Designing a minibinder for the S4 domain of tyrosine–tRNA ligase

The target is the S4 RNA-binding domain of tyrosine–tRNA ligase from Roseiflexus castenholzii.

Target sequence: MSLIDALVRCGIATSKSDARRAIEGGGIYINNVQSADVGRRLTLHDSIDGQCIVLRKGRRHYHLIRLV

Starting binder sequence: QPNRIEFVNADPLIPLYSKYRDRILGDPDEPFEKVKRRFERAFRKIERKIRKASVSSAAGRERKEQLEAFLFLLKADFQEHLRHEAARRAAQQ

Backbone model:
């Protein structure tokens, strides 16, 4: 799953273009690590304990991606 | 292997979570190993509470979900804490 698609699915971004701008602007974090790569993909390797990825926009907008 | 992906909005938890995290981090000059032990103690406490949470009631299921969210938010902050220390040590070489 692409980072762009994940941001749109969770509602952090309103569109793919909005997601791209947020990534390029440095406002997106994966497990609290900043990601500015618009081509970033999320894989099982990114998960904490094989169970969860933490997405954040800025300081306030958190979504958990649960792998159930 | 996980069967599906769920998206969970954690925004409502962040005010409470931030206070909890700040207590673990402590003062900016706290030794790395002291803060690391605080994280590790917190993980054990939260994991025990998750295992003990009742899943037969709505209140118990909601508490379990909140505890799980805290756990993963805290684990993400722990990874950042470890990464910052590793970067600090590498810069000293």
């Amino acid at each position: 799953m692409s980072l762009i698609d994940a941001l749109v699915r969770c509602g952090i971004a309103t569109s793919k273009s909005d997601a791209r701008r947020a990534i390029e602007g440095g406002g997106i974090y994966i497990n609290n690590v900043q990601s500015a790569d618009v081509g970033r993909r999320l894989t099982l390797h990114d998960s904490i304990d094989g169970q969860c990825i933490v997405l954040r926009k800025g300081r306030r907008h958190y979504h958990l991606i649960r792998l159930v | 292997q996980p069967n599906r992906i769920e998206f969970v909005n954690a925004d409502p938890l962040i005010p409470l979570y931030s206070k909890y995290r700040d207590r673990i981090l402590g003062d900016p000059d706290e030794p790395f190993e002291k803060v690391k032990r605080r994280f590790e103690r917190a993980f054990r406490k939260i994991e025990r509470k998750i295992r003990k949470a009742s899943v037969s009631s709505a209140a118990g299921r909601e508490r379990k979900e909140q505890l799980e969210a805290f756990l993963f938010l805290l684990k993400a902050d722990f990874q950042e804490h470890l990464r910052h220390e590793a970067a600090r040590r590498a810069a000293q070489q």

Every structure and binding outcome here comes from computation rather than experiment.

Does E6Q/A10N/R21I leave binding unchanged? No, predicted binding falls sharply. In the starting binder, which is our baseline, strand residue E6 and loop residue A10 form backbone hydrogen bonds with target R66 and Y62, while R21 only grazes that tyrosine. The variant has no reliable pose. Asparagine may be too bulky or polar for alanine's place against the ring, but no swap is isolated.

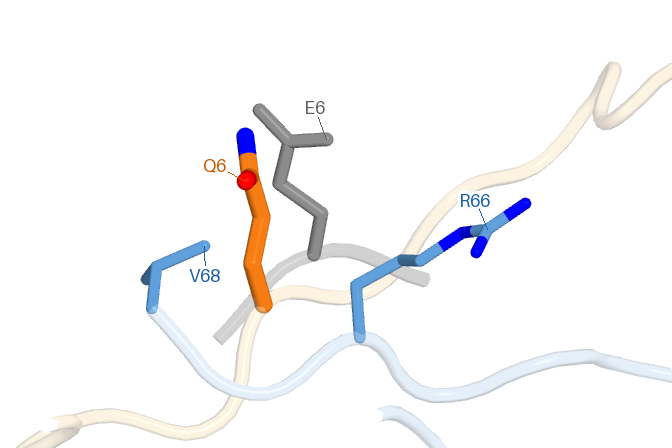
E6Q near target R66 and V68, with the old side chain gray, the new one orange and target residues blue. Here and below, any dashes link polar atoms that lie close in one sampled model; a bond that most other predictions lack is treated as absent in the text.

What happens to binding in the Q1H/D11W/R21S variant? It is predicted to drop steeply. Binder Q1 and R21 hardly meet the target, but D11, in the first helix, hydrogen-bonds to target H61 and the backbone of Y62. The variant cannot be placed with confidence, plausibly because tryptophan lacks aspartate's small hydrogen-bond-accepting group.

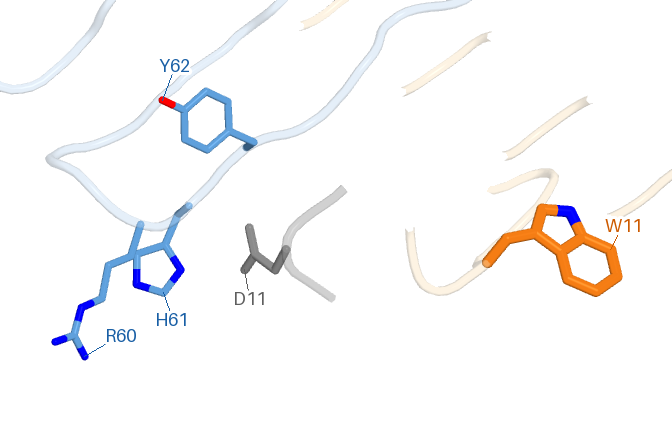
D11W laid onto the baseline pose, with target R60, H61 and Y62.

Up, down or flat: how does V8L/N9K affect binding? Far down, by prediction. Both swaps lie in the binder's strand, where V8 pairs with the backbone of target L64 and N9 rests against target H63. No dependable pose remains. Leucine favors strands less than valine does, and lysine adds length and charge, so either could contribute.

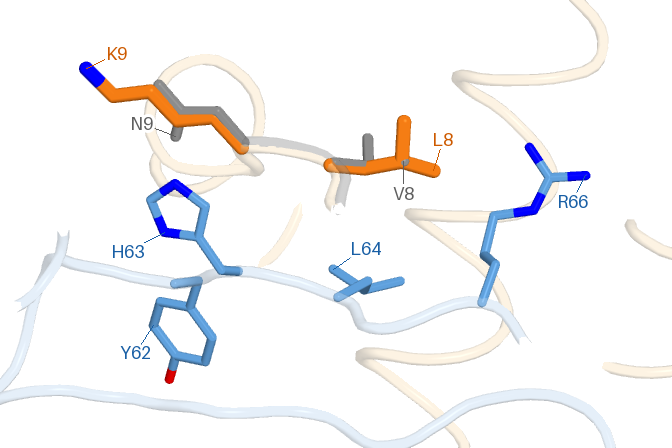
V8L and N9K with target Y62, H63, L64 and R66.

Would R4A/A10V/L73M be a step backward for this binder? Yes, predicted binding worsens. A4 keeps arginine's contacts with target V68, and both V10 and the third helix's M73 reach target L64 as well as Y62. However, position 10 loses its backbone bond to Y62, binder D11 its bond to target H61, and binder N3 its bond to V68. Added contacts, including a salt bridge from binder E6 to target R66, apparently cannot compensate.

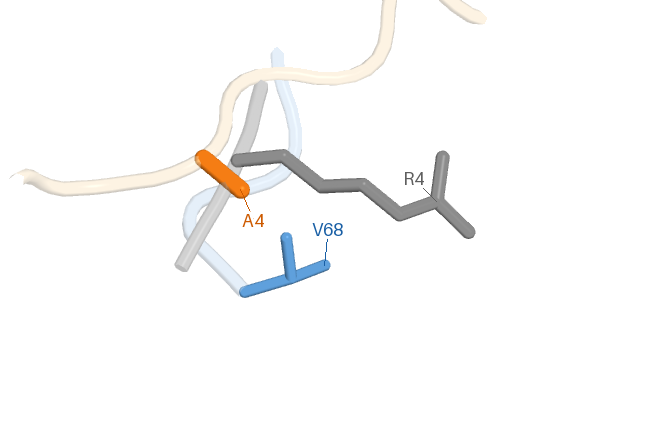
R4A beside target V68.

Does N3W/F72V leave binding unchanged? No, modelled binding drops a long way. W3 trades the loop's backbone bond to target V68 for contact with target L44 and L67. In the third helix, F72 lies across target I48, Q51 and C52, whereas valine reaches only C52. The smaller side chain probably leaves this patch underfilled.

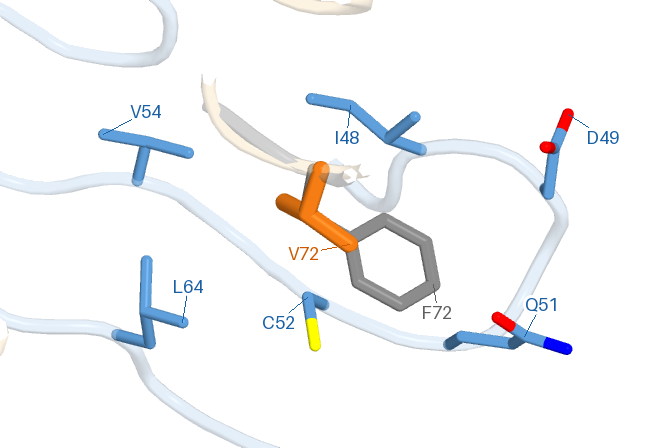
F72V with target I48, D49, Q51, C52, V54 and L64.

What happens to binding with F72Y/L73Y/K75P? It likely falls sharply. In the baseline, L73 touches target Y62, and K75 lies along target I48 and forms a salt bridge with D49. The variant's placement is uncertain. Proline removes that charge and tends to break helices, while the tyrosines add bulk and hydroxyl groups to a largely nonpolar face.

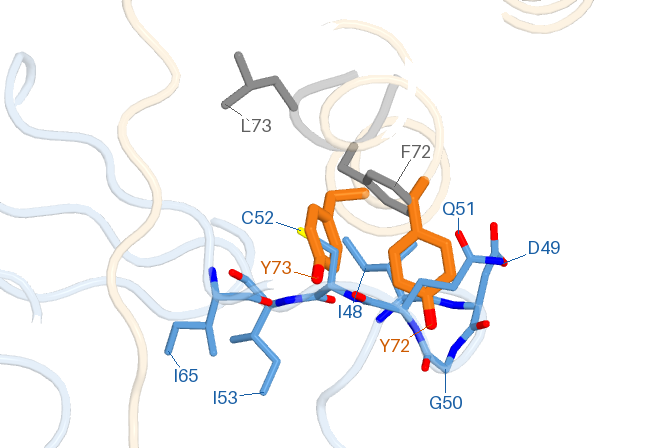
F72Y and L73Y laid onto the baseline pose, with target I48, D49, Q51 and C52 among the residues shown.

Up, down or flat: how does Y17R/A69S affect binding? Up, according to the prediction. Y17, in the first helix, has no lasting target contact, but the long, flexible R17 hydrogen-bonds to target Y62. Position 69 only brushes target L64 before and after, while binder A10 gains contact with that leucine. The new hydrogen bond is a plausible cause, though untested alone. Both swaps join the baseline.

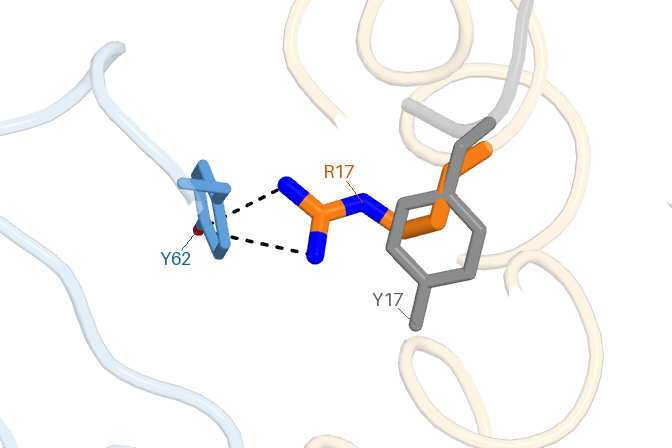
Y17R beside target Y62.

Would L73E/E80K be a step backward? Yes, a large one in the model. Both sit in the third helix, L73 against target Y62 and E80 against target N32. The variant yields no trustworthy pose. Glutamate brings charge to a hydrophobic contact, which may be costly, and the charge reversal at 80 could add to the loss.

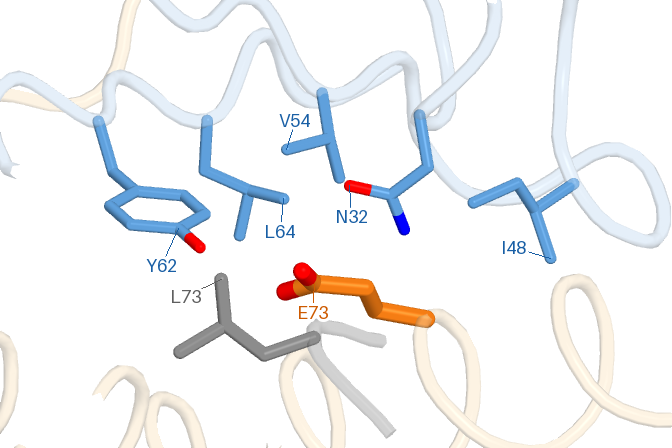
L73E with target N32, I48, V54, Y62 and L64.

Does I14R/L73V/D77L leave binding unchanged? No, predicted binding is much weaker. Binder I14 and L73 both lean against target Y62, and D77 hydrogen-bonds to target N32. No clear pose emerges. The swaps make one nonpolar contact charged, shorten the other and remove a hydrogen-bonding side chain, so several explanations fit.

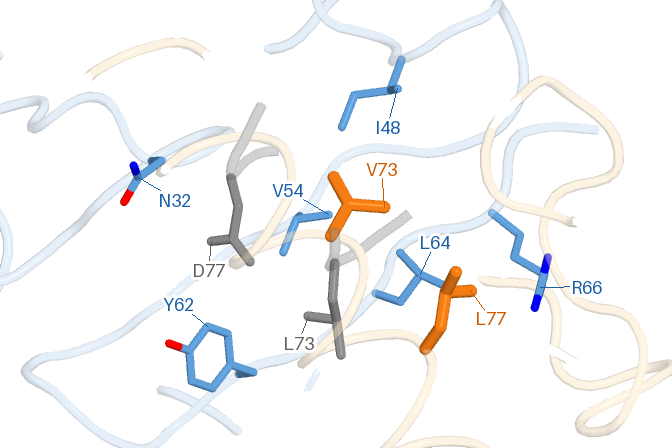
L73V and D77L with target N32, I48, V54, Y62, L64 and R66.

What happens to binding in the R4Y/F72Y/A76K variant? It is expected to fall steeply. In the baseline, R4 meets target V68, and little A76 nestles against target N31 and V54, with a backbone bond to N32. The variant has no credible placement. Lysine may not fit alanine's space, although F72Y appears in both this loss and an earlier one.

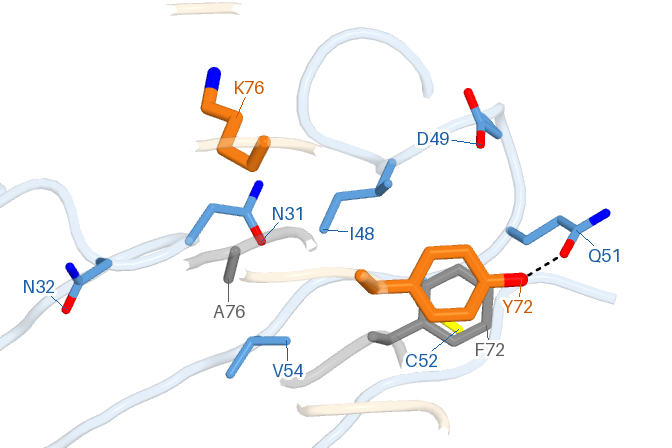
F72Y and A76K with target N31, N32, I48, D49, Q51, C52 and V54.

Up, down or flat: how does Q1G/V8I/E62K affect binding? Up, as computed. Binder positions 1 and 62 make no sustained target contact before or after. I8 retains valine's backbone bond to target L64 and adds contact with target R66. Isoleucine keeps the branched shape that suits strands while reaching slightly farther, which may explain the gain, though the other swaps could help indirectly. All three carry forward.

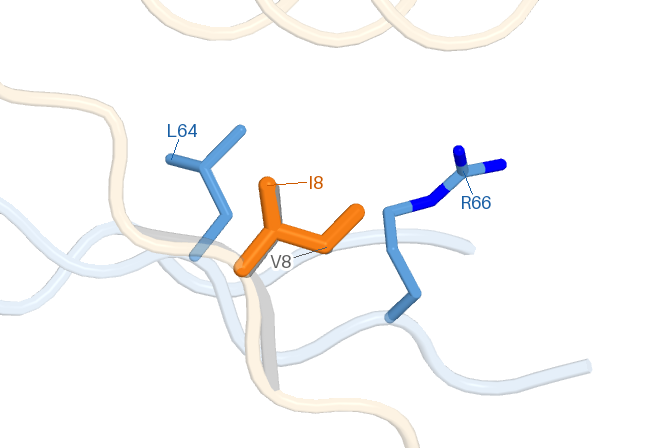
V8I with target L64 and R66.

Would N9D/K75S be a step backward? Yes, predicted binding worsens greatly. Aspartate puts a charge where N9 meets target H63, and serine can neither form K75's salt bridge with target D49 nor match its reach along I48. With no reliable pose, their effects cannot be separated.

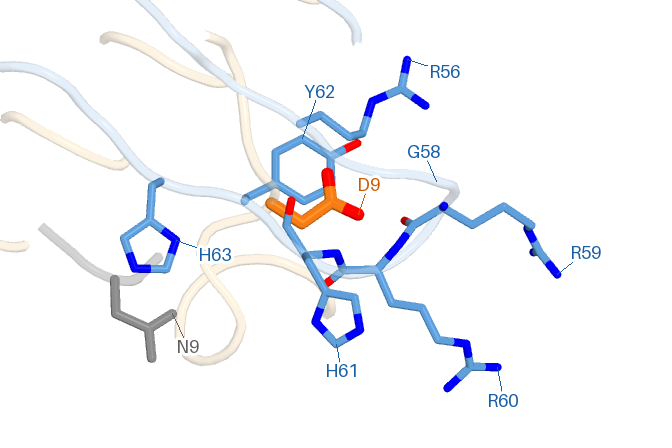
N9D laid onto the baseline pose, with target R60, H61, Y62 and H63 among the residues shown.

Does F7Q/E68Y leave binding unchanged? No, modelled binding goes down. The strand's F7 covers target M1, A6, R9, C10 and I65. Glutamine keeps only C10 and adds a hydrogen bond to target H63. In the third helix, Y68 replaces a salt bridge to target R66 with a hydrogen bond and contact with R66 and C52, while binder I8 loses R66. The new polar bonds seem a poor trade for the ring and charge pair.

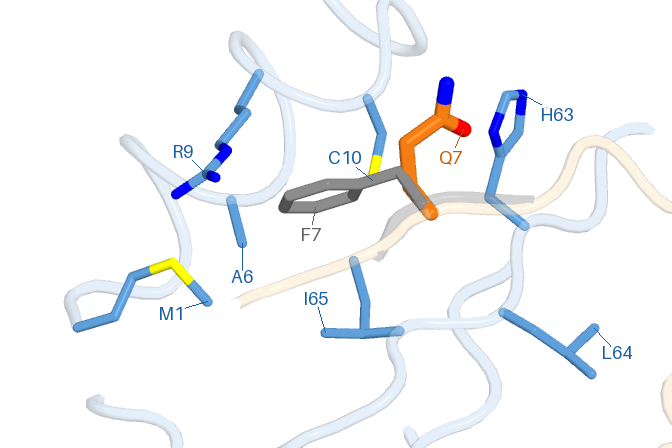
F7Q with target M1, A6, R9, C10, H63, L64 and I65.

What happens to binding with I5V/F72N? It likely drops sharply. In the strand, V5 settles against target I65, which I5 only grazes. N72 keeps target C52 but gives up I48, D49 and Q51. As with valine there, the smaller side chain's lost coverage is the likelier cause.

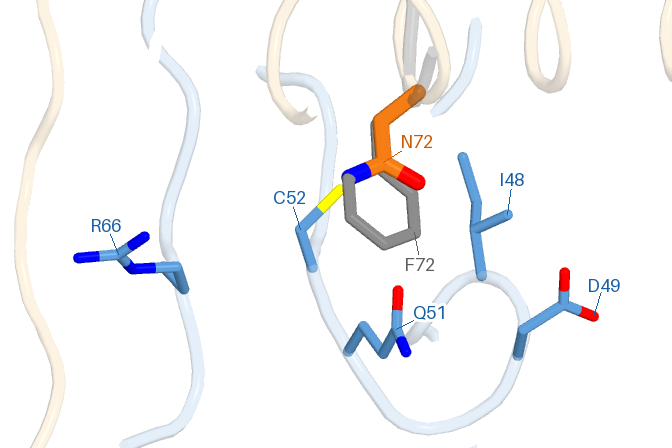
F72N with target I48, D49, Q51, C52 and R66.

Up, down or flat: how does G1H/N9R/R83M affect binding? Far down, the model suggests. Binder position 1 stays clear of the target, and arginine at 9 still touches target H63. In the third helix, M83 keeps contact with target V33 but cannot make arginine's hydrogen bond to the backbone of N31. These modest changes do not readily explain so large a loss.

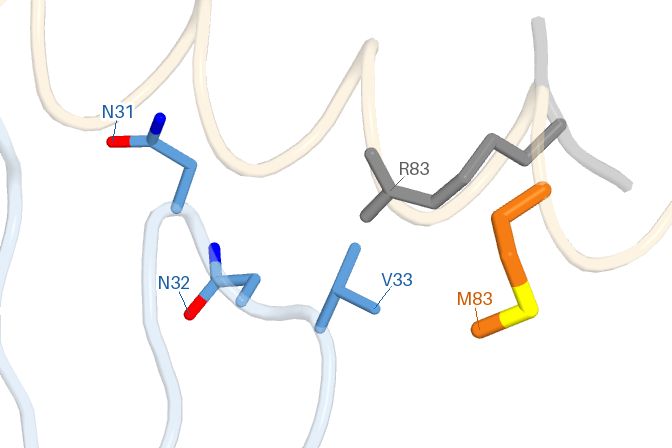
R83M with target N31, N32 and V33.

Would E68D/F72S be a step backward? Yes, a big one by prediction. The shorter D68 preserves the salt bridge with target R66. S72, however, abandons target I48, D49, Q51 and C52 and touches only L64, again pointing to the missing phenyl ring.

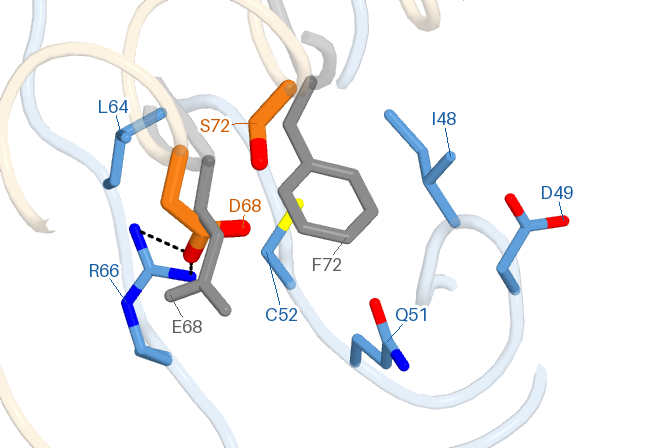
F72S and E68D with target I48, D49, Q51, C52, L64 and R66.

Does I5F/I8E/F72L leave binding unchanged? No, computed binding falls a long way. F5 gains contact with target M1, I65 and L67. E8 keeps its backbone bond and forms a salt bridge with target R66, but binder E68 loses its own, so the bridge merely moves. L72 holds target I48 and C52 but misses D49 and Q51, suggesting that hydrophobicity alone cannot replace the ring's shape.

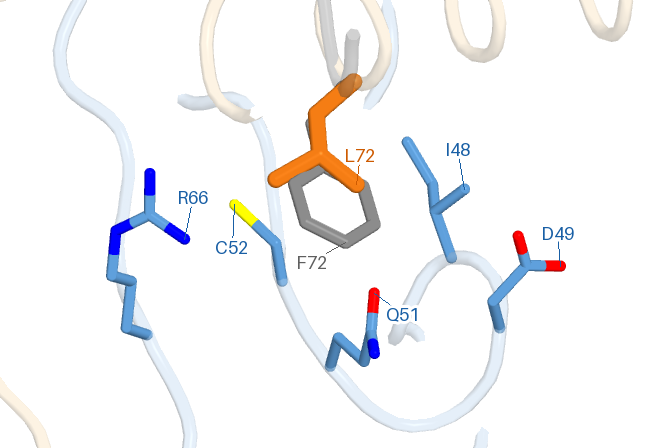
F72L with target I48, D49, Q51, C52 and R66.

What happens to binding in the E6Q/D11P variant? It is predicted to fall steeply. Q6 keeps the backbone bond to target R66. P11 loses aspartate's bonds to target H61 and Y62, and neighboring binder A10 also lets go of Y62. Proline lacks both the carboxylate and a backbone NH, and probably unseats this end of the interface.

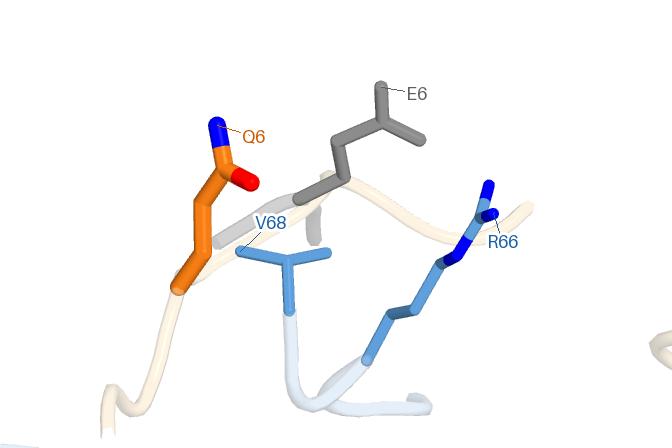
E6Q with target R66 and V68, the baseline binder laid onto the variant's pose.

Up, down or flat: how does R4I/K75G affect binding? Far down, in the prediction. No convincing pose is found. R4's contacts with target V68 survive with alanine, so suspicion falls more on glycine, which removes K75's contacts with target I48 and D49 and can loosen a helix.

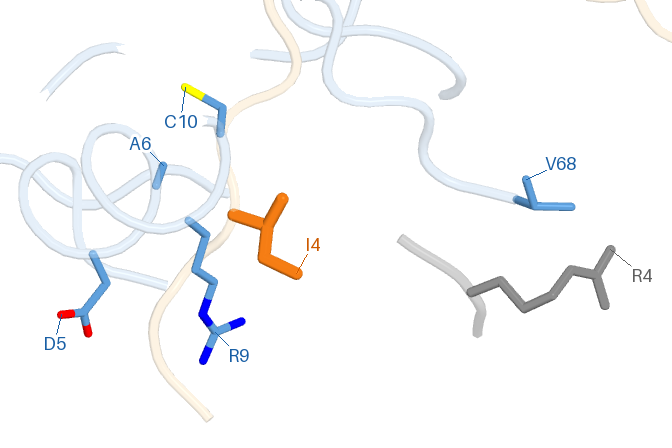
R4I laid onto the baseline pose, with target D5, A6, R9, C10 and V68.

The best design combines Q1G/V8I/Y17R/E62K/A69S. It has a confidently modelled interface and is predicted to bind far better than the starting binder.

Final binder sequence: GPNRIEFINADPLIPLRSKYRDRILGDPDEPFEKVKRRFERAFRKIERKIRKASVSSAAGRKRKEQLESFLFLLKADFQEHLRHEAARRAAQQ

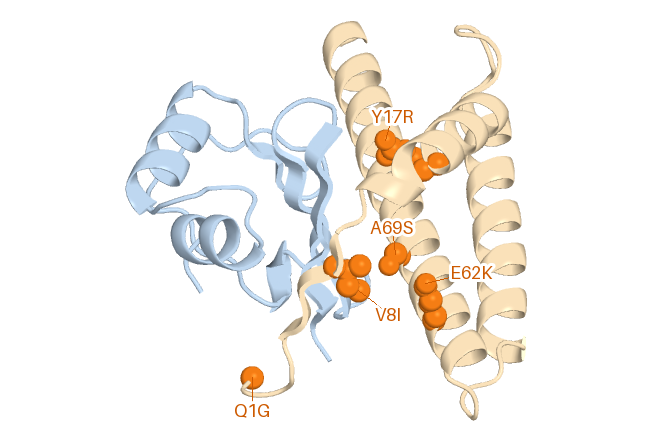
The final complex, with the target pale blue, the binder pale orange and side chains that differ from the start as orange spheres.

What does this target want from a binder? Because swaps always come in groups, each preference is an inference. The predictions favor a strand and flanking loops whose backbone, at positions 4, 6, 8 and 10, pairs with target V68, R66, L64 and Y62. Along it they favor phenylalanine at 7, branched isoleucine at 8, neutral asparagine at 9 and small alanine at 10. Around target H61 and Y62, they favor hydrogen bonds from binder D11 and R17, with nonpolar support from I14 and L73.

In the third helix, the predictions favor phenylalanine at 72, an acid at 68 for target R66, and lysine at 75 for target D49. Small A76 and polar D77, E80 and R83 suit the target's N31–V33 loop. They disfavor shrinking or adding polarity to either phenylalanine, replacing D11 or K75, putting proline at these helical contacts, and gaining contacts at the expense of backbone hydrogen bonds.